Researcher: The target is TrbM from Gammaproteobacteria: MKKTLLSTAFLCITASVSVPAQADNACKVVICLFGKMTGTSGGAGCHSAEKQFFSLNAFKKREHFNPAKTFALRQAFLGECIEADPATVSQVLSQFGRIRG

The starting nanobody, numbered sequentially along its chain, is: EVQLVESGGGQVETGGSLRLSCQASGSTDSIAFEAWFRQRPGKEREFVATIFVGNGITTYGSSVKGRFTISRDNAKSTVYLQMNSLKPEDTAVYYCYAFSAGGDSWGQGTQVTVSS

A model of the two together, with the target as the first chain:
Amino acid sequence: MKKTLLSTAFLCITASVSVPAQADNACKVVICLFGKMTGTSGGAGCHSAEKQFFSLNAFKKREHFNPAKTFALRQAFLGECIEADPATVSQVLSQFGRIRG
Amino acid sequence: EVQLVESGGGQVETGGSLRLSCQASGSTDSIAFEAWFRQRPGKEREFVATIFVGNGITTYGSSVKGRFTISRDNAKSTVYLQMNSLKPEDTAVYYCYAFSAGGDSWGQGTQVTVSS
């Protein structure tokens, strides 16, 4: 007698605890770079945010700097700022997105 | 060190207006910019608006642009957020933020509730 209906394969591989995105930090970088673009000093406090942005560099084979991929990396990083104005981000990227850091 | 105290939160009907205030105290002479962030229920904290202390240049979050206005009274070290045409999705805790030579400072937050 008896029907055994219990076949449950739970594929519980990863409780990926998402490390919270550094959204506030990305917003600070957007703001600091916007200030730099408009000639507004963010003071010494913005130096670390600027360094973080300009440290994003992409290279082709033989370590040739790749401006297009660098722009894409920086665009993705600034996009982590939740609700950032797309026009502000676009202006920052237009001026700073392709410059080797 | 900079301390920030928000005020002006409350409940308002859809289409209404509120004005938030944030008083800064302490080492306010080193503030480079001030901003508002908000955290909506179940969401990550998000950008709302910023103002540069030195030249008054502003920028706004994409969902609030055209409805919200940030301003600063330099003599009082006070930043304001005028919120017009409020929608239920504007319901959040609003945080004042200041970035200075000493680093980041956050207010305790003020609740804004927009009812239908």

Modeller: All structures and binding outcomes here are computational predictions, not measurements.

Researcher: What is the verdict on N55→V/T59→I/D104→L in the binder?

Modeller: Highly detrimental, by prediction. Binder N55 and T59 hydrogen-bond to target T40 and T88, and binder D104 forms a salt bridge with target K28. Hydrophobic side chains can make none of these bonds, but the variant cannot be placed reliably and no single replacement can be blamed.

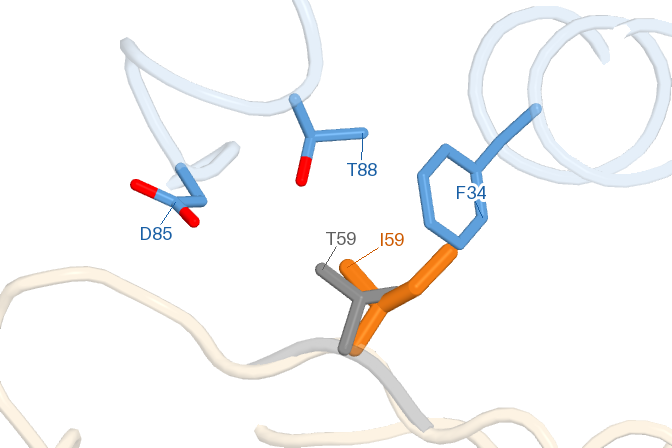
T59→I on the earlier pose near target F34, D85 and T88, with the old side chain gray, the new orange and target residues blue. These views use one predicted model apiece and draw its polar contacts as dashes; the text goes by what most predictions agree on, which may be fewer bonds.

Researcher: I only have budget for improvements. Does F52→H qualify?

Modeller: It doesn't; predicted binding drops sharply. Binder F52, in CDR2, rests against target I31, G35 and T40. Histidine is smaller and more polar, so it may cover that patch poorly, and no dependable pose emerges.

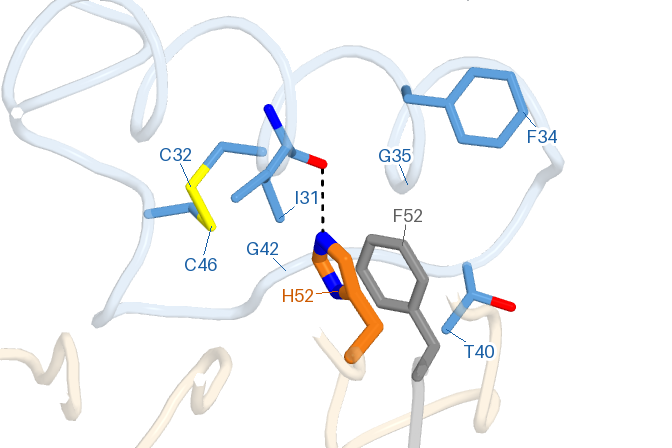
F52→H near target I31, G35 and T40.

Researcher: In what direction, if any, would T50→K/D104→E move binding?

Modeller: Steeply downward, in the model. Binder T50 lies against hydrophobic target I31, probably an awkward place for a long, charged side chain. The binder docks differently: its K50 hydrogen-bonds to the backbone of target K36 and M37, while its E104 grazes K36 instead of pairing with target K28.

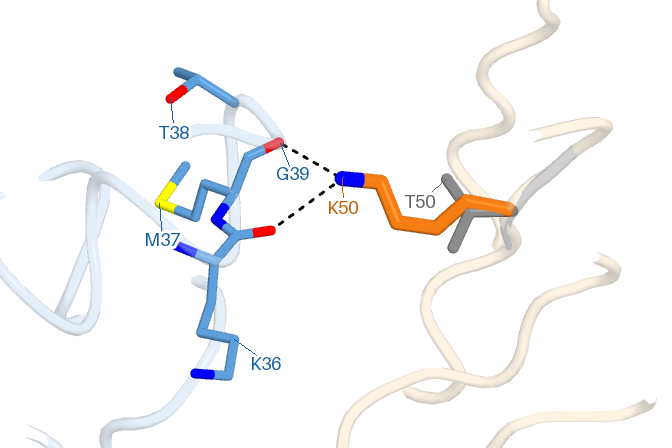
T50→K near target K36 and M37, with the old binder laid onto the new pose.

Researcher: Should F52→N go into affinity maturation?

Modeller: No; it is predicted to undermine binding badly. Short, polar asparagine probably cannot replace the ring's packing against target I31 and G35, though there is no trustworthy pose to inspect.

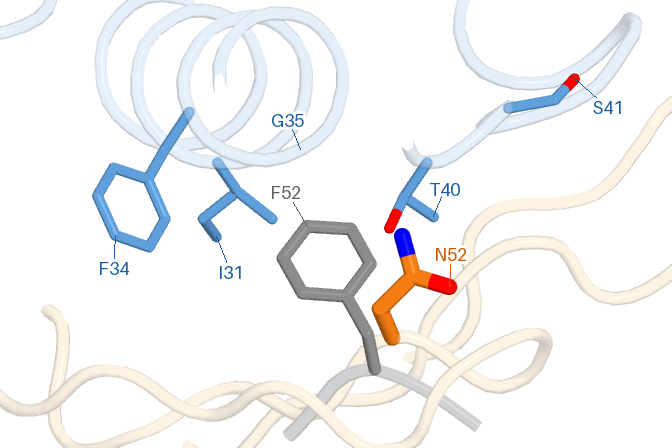
F52→N near target I31, G35 and T40.

Researcher: How does F33→W/I57→V/Y97→N bind compared with the best design so far?

Modeller: Much more weakly, by prediction. Locally, little explains it: binder W33 keeps target I31 and adds K28, binder V57 keeps target F34 and adds T38, and binder N97 gives up only a faint touch on K28. Farther away, binder E44, E46 and F47 lose contacts with target I82, including a backbone hydrogen bond, which suggests the framework sits less well.

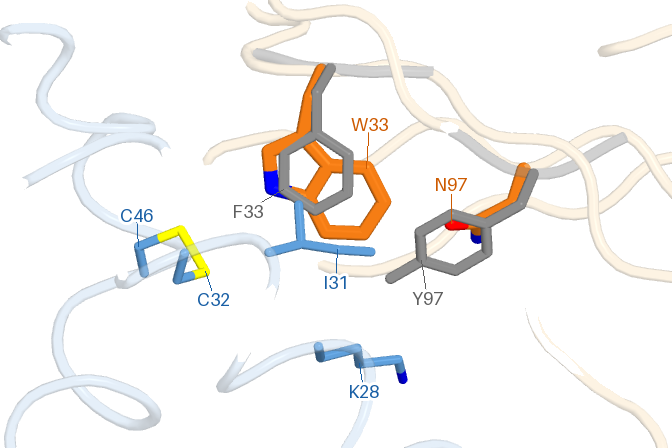
F33→W/Y97→N near target K28 and I31.

Researcher: Your verdict on F99→N/A101→S?

Modeller: Beneficial in the model, making this the best design so far. In CDR3, binder F99 contacts target K28, G45 and C46, whereas N99 keeps only G45. Binder S101 brushes target A44, where alanine has no stable contact. These contacts don't explain the gain, and neither replacement is tested alone.

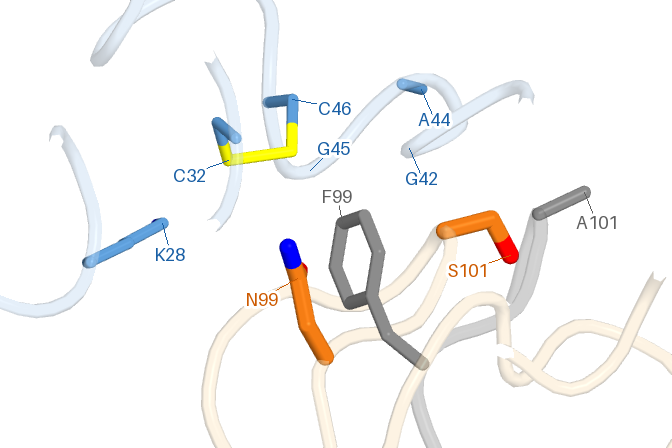
F99→N/A101→S near target K28, A44, G45 and C46.

Researcher: On that new background, does F52→Q earn a place in my budget?

Modeller: It doesn't; computed binding falls a long way, with no reliable pose. Losing the ring's contact with target I31 may leave this design with too little hydrophobic packing.

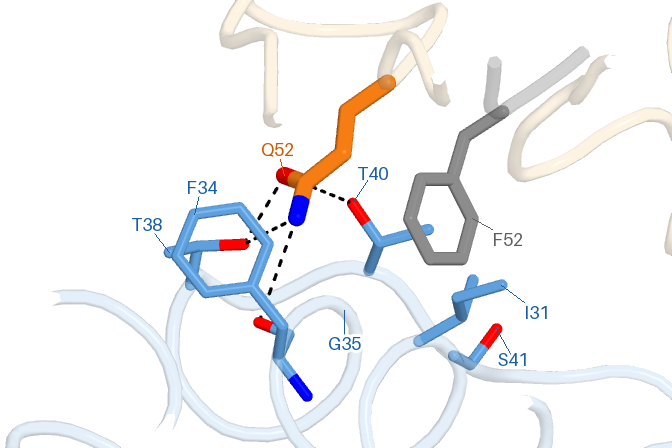
F52→Q near target I31, G35, T38 and T40.

Researcher: Which way, if any, does A32→S move binding?

Modeller: Upward, by prediction, so it is carried forward. Binder A32, in CDR1, sits against target G42. Serine preserves that fit and adds a hydrogen bond to the G42 backbone, and binder N99 gains one too. Glycine leaves its backbone accessible, which plausibly suits a small polar partner.

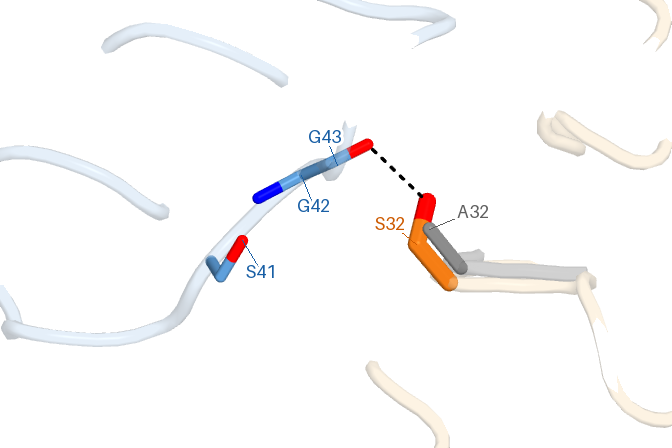
A32→S near target S41, G42 and G43.

Researcher: Should F33→R/N99→D go into maturation?

Modeller: No; modelled binding suffers severely, and the binder finds no convincing placement. Its F33 nestles against target I31 and C32, while its N99 hydrogen-bonds to target K28 and the G42 backbone. Burying new charges at these positions is probably costly, although the two effects can't be separated.

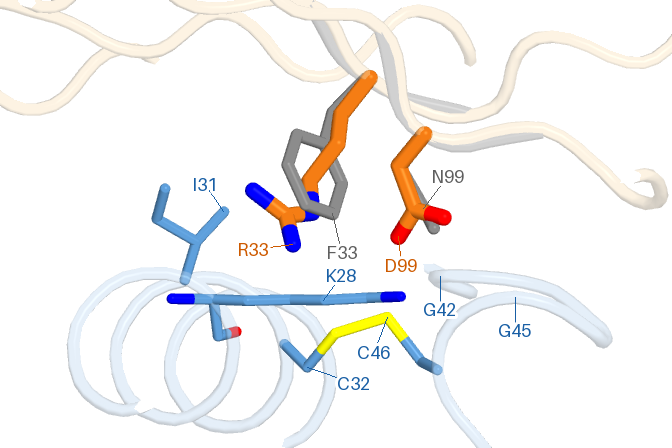
F33→R/N99→D on the earlier pose, near target K28, I31, C32 and G42.

Researcher: With binder S32 in place, how does F52→Q compare with the best design so far?

Modeller: It is again expected to bind far more weakly, with no reliable pose. The added hydrogen bonds to target G42 apparently don't offset losing the ring against target I31, G35 and T40.

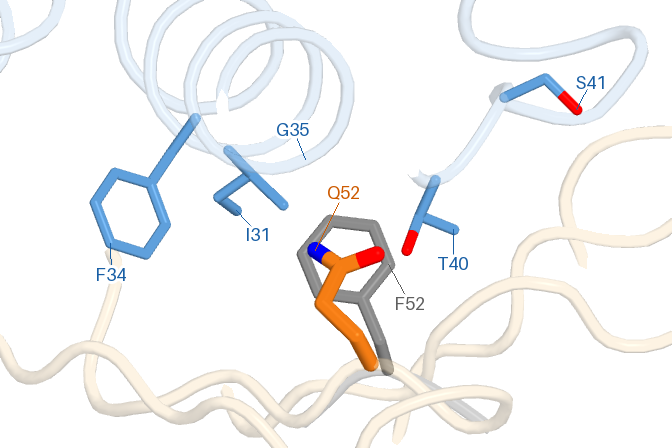
F52→Q near target I31, G35, T40 and S41.

Researcher: And the verdict on T28→V/F52→Q/N99→I?

Modeller: Predicted to be beneficial, and all three are kept. Binder I99 trades asparagine's hydrogen bonds for packing against target K28, I31, G45 and C46, while binder Q52 hydrogen-bonds to target T38 and T40. Binder F33 spreads onto target G35 and T40, binder S32 switches from target G42 to the S41 backbone, and binder F47 leaves I31.

Since F52→Q alone fares badly, its companions make the difference. Binder position 28 has no stable contact before or after, so I99 taking over the packing on I31 is the likelier explanation, though no variant isolates it.

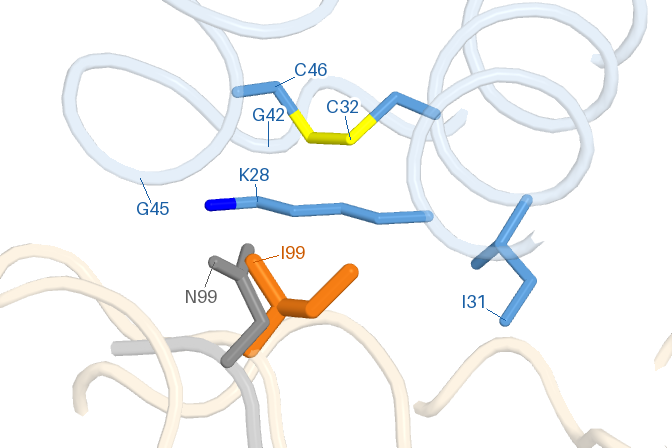
N99→I near target K28, I31, G45 and C46.

Researcher: Does I99→V/D104→L qualify for my budget?

Modeller: It doesn't; predicted binding plunges, leaving no credible pose. Valine shortens the side chain lying against target I31 and C46, and leucine cannot form the salt bridge with target K28. Either loss could be responsible.

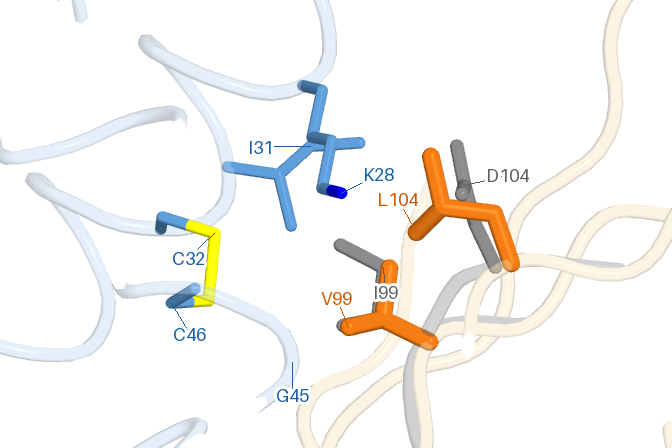
I99→V/D104→L on the earlier pose, near target K28, I31 and C46.

Researcher: In what direction, if any, does D104→Q move binding?

Modeller: It stays about level in the model, so D104 remains. Glutamine only skims target K28, losing the salt bridge. Binder F33 and Y97 gain contact with target G42 and I31 respectively, while binder I99 loses target C46. The salt bridge thus seems dispensable here.

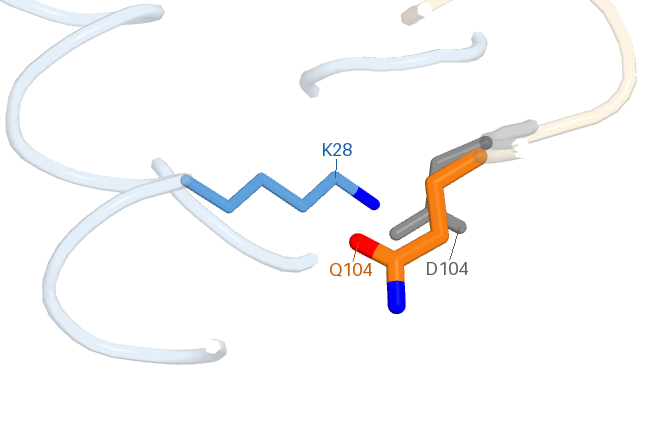
D104→Q near target K28.

Researcher: Should N55→T/S101→F go into maturation?

Modeller: Optional; predicted binding hardly changes, and the pair is not kept. Binder T55 retains asparagine's hydrogen bond to target T40 but not the one to the T38 backbone. Binder F101 gains packing against target G42 and G43, while binder I57 and I99 lose target F34 and C46 respectively. Gains and losses may cancel.

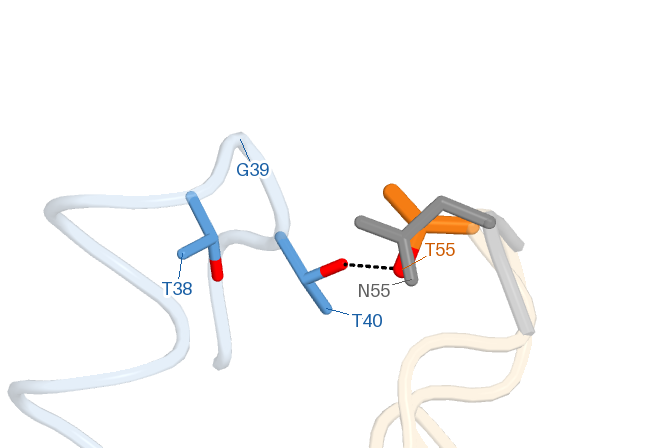
N55→T near target T38, G39 and T40.

Researcher: How does S32→T bind compared with the best design so far?

Modeller: About equally, by prediction, so serine stays. Threonine exchanges the hydrogen bond to the target's S41 backbone for packing against its G42. This loop appears to accept either small side chain.

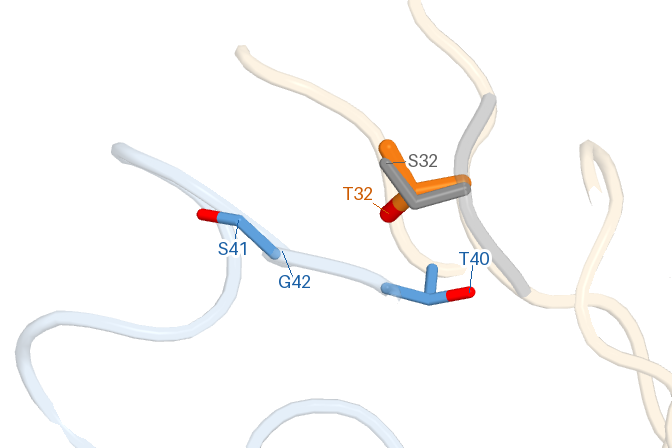
S32→T near target T40, S41 and G42.

Researcher: What is the verdict on S32→D/G103→E/D104→G?

Modeller: Strongly detrimental, as modelled. The binder adopts another pose, where its D32 and E103 have no steady partners and its G104 just reaches target T38. Both the hydrogen bond to target S41 and the salt bridge to target K28 disappear, but which replacement drives the shift is unclear.

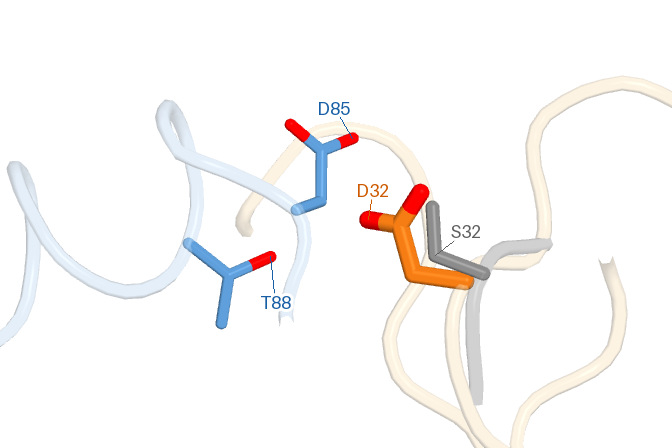
S32→D with target D85 and T88, the old binder laid onto the new pose.

Researcher: Does Q52→D/Y97→F/D104→R make the budget?

Modeller: It doesn't; expected binding is far lower, and the pose is uncertain. Arginine may repel target K28, and the shorter aspartate may miss glutamine's hydrogen bonds to target T38 and T40. Binder Y97 only grazes target K28 and I31, so its part is hard to judge.

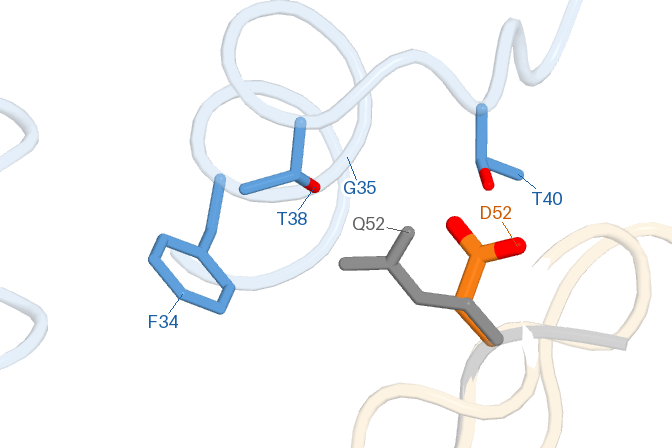
Q52→D on the earlier pose, near target T38 and T40.

Researcher: Which way, if any, does F33→S/T50→F move binding?

Modeller: Downward, by prediction. Binder F33 covers target I31, C32, G35, T40 and C46, whereas serine scarcely reaches I31. Binder F50 keeps I31 and adds target F34, apparently too little compensation. Binder S32 and N55 also lose their hydrogen bonds to the target backbone.

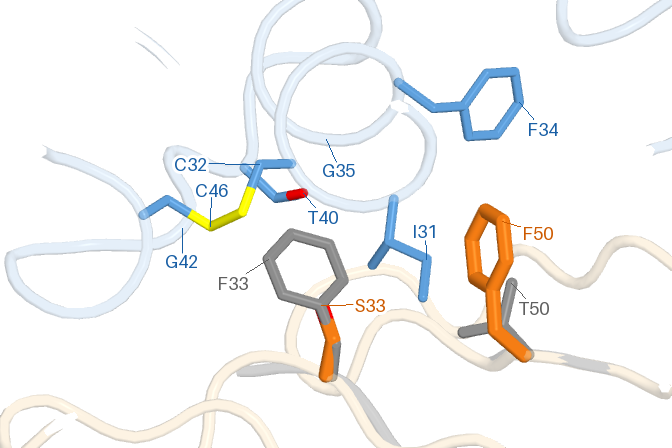
F33→S/T50→F near target I31, C32, F34 and C46.

Researcher: Which design is best overall?

Modeller: The one carrying T28→V/A32→S/F52→Q/F99→I/A101→S, which has a confidently modelled interface and is predicted to bind far better than the start: EVQLVESGGGQVETGGSLRLSCQASGSVDSISFEAWFRQRPGKEREFVATIQVGNGITTYGSSVKGRFTISRDNAKSTVYLQMNSLKPEDTAVYYCYAISSGGDSWGQGTQVTVSS

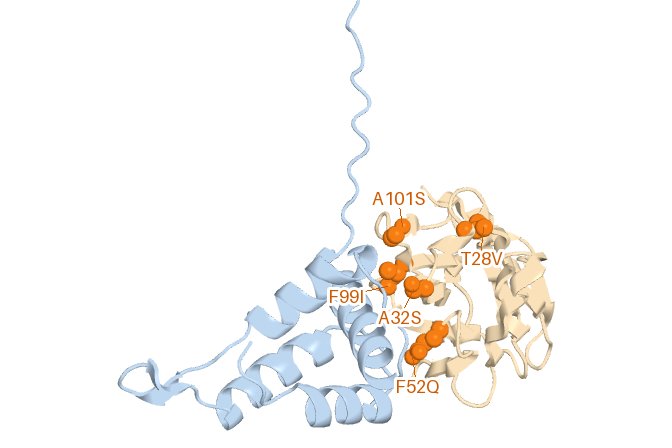
The final complex, target pale blue and binder pale orange, with side chains that differ from the start as orange spheres.

Researcher: What does this target want from a binder?

Modeller: The predictions favor hydrophobic cover around target I31 and C46, supplied by binder F33 and I99, with T50 alongside. Next to that, they favor polar partners for target T38 through G42: serine or threonine at binder position 32, a hydrogen-bonding residue at 55, and glutamine at 52. That glutamine is favored only together with V28 and I99; otherwise phenylalanine does much better.

The binder's framework also contributes, with R45 and K65 pairing with target D24 and D85, and F47, S62 and S63 hydrogen-bonding to target I82 and E83, though no replacement tests these. Opposite target K28, binder position 104 accepts aspartate or glutamine.

The predictions argue against changing binder F33, adding charge around the hydrophobic patch, or removing several polar contacts at once, although each of those warnings rests on combined replacements.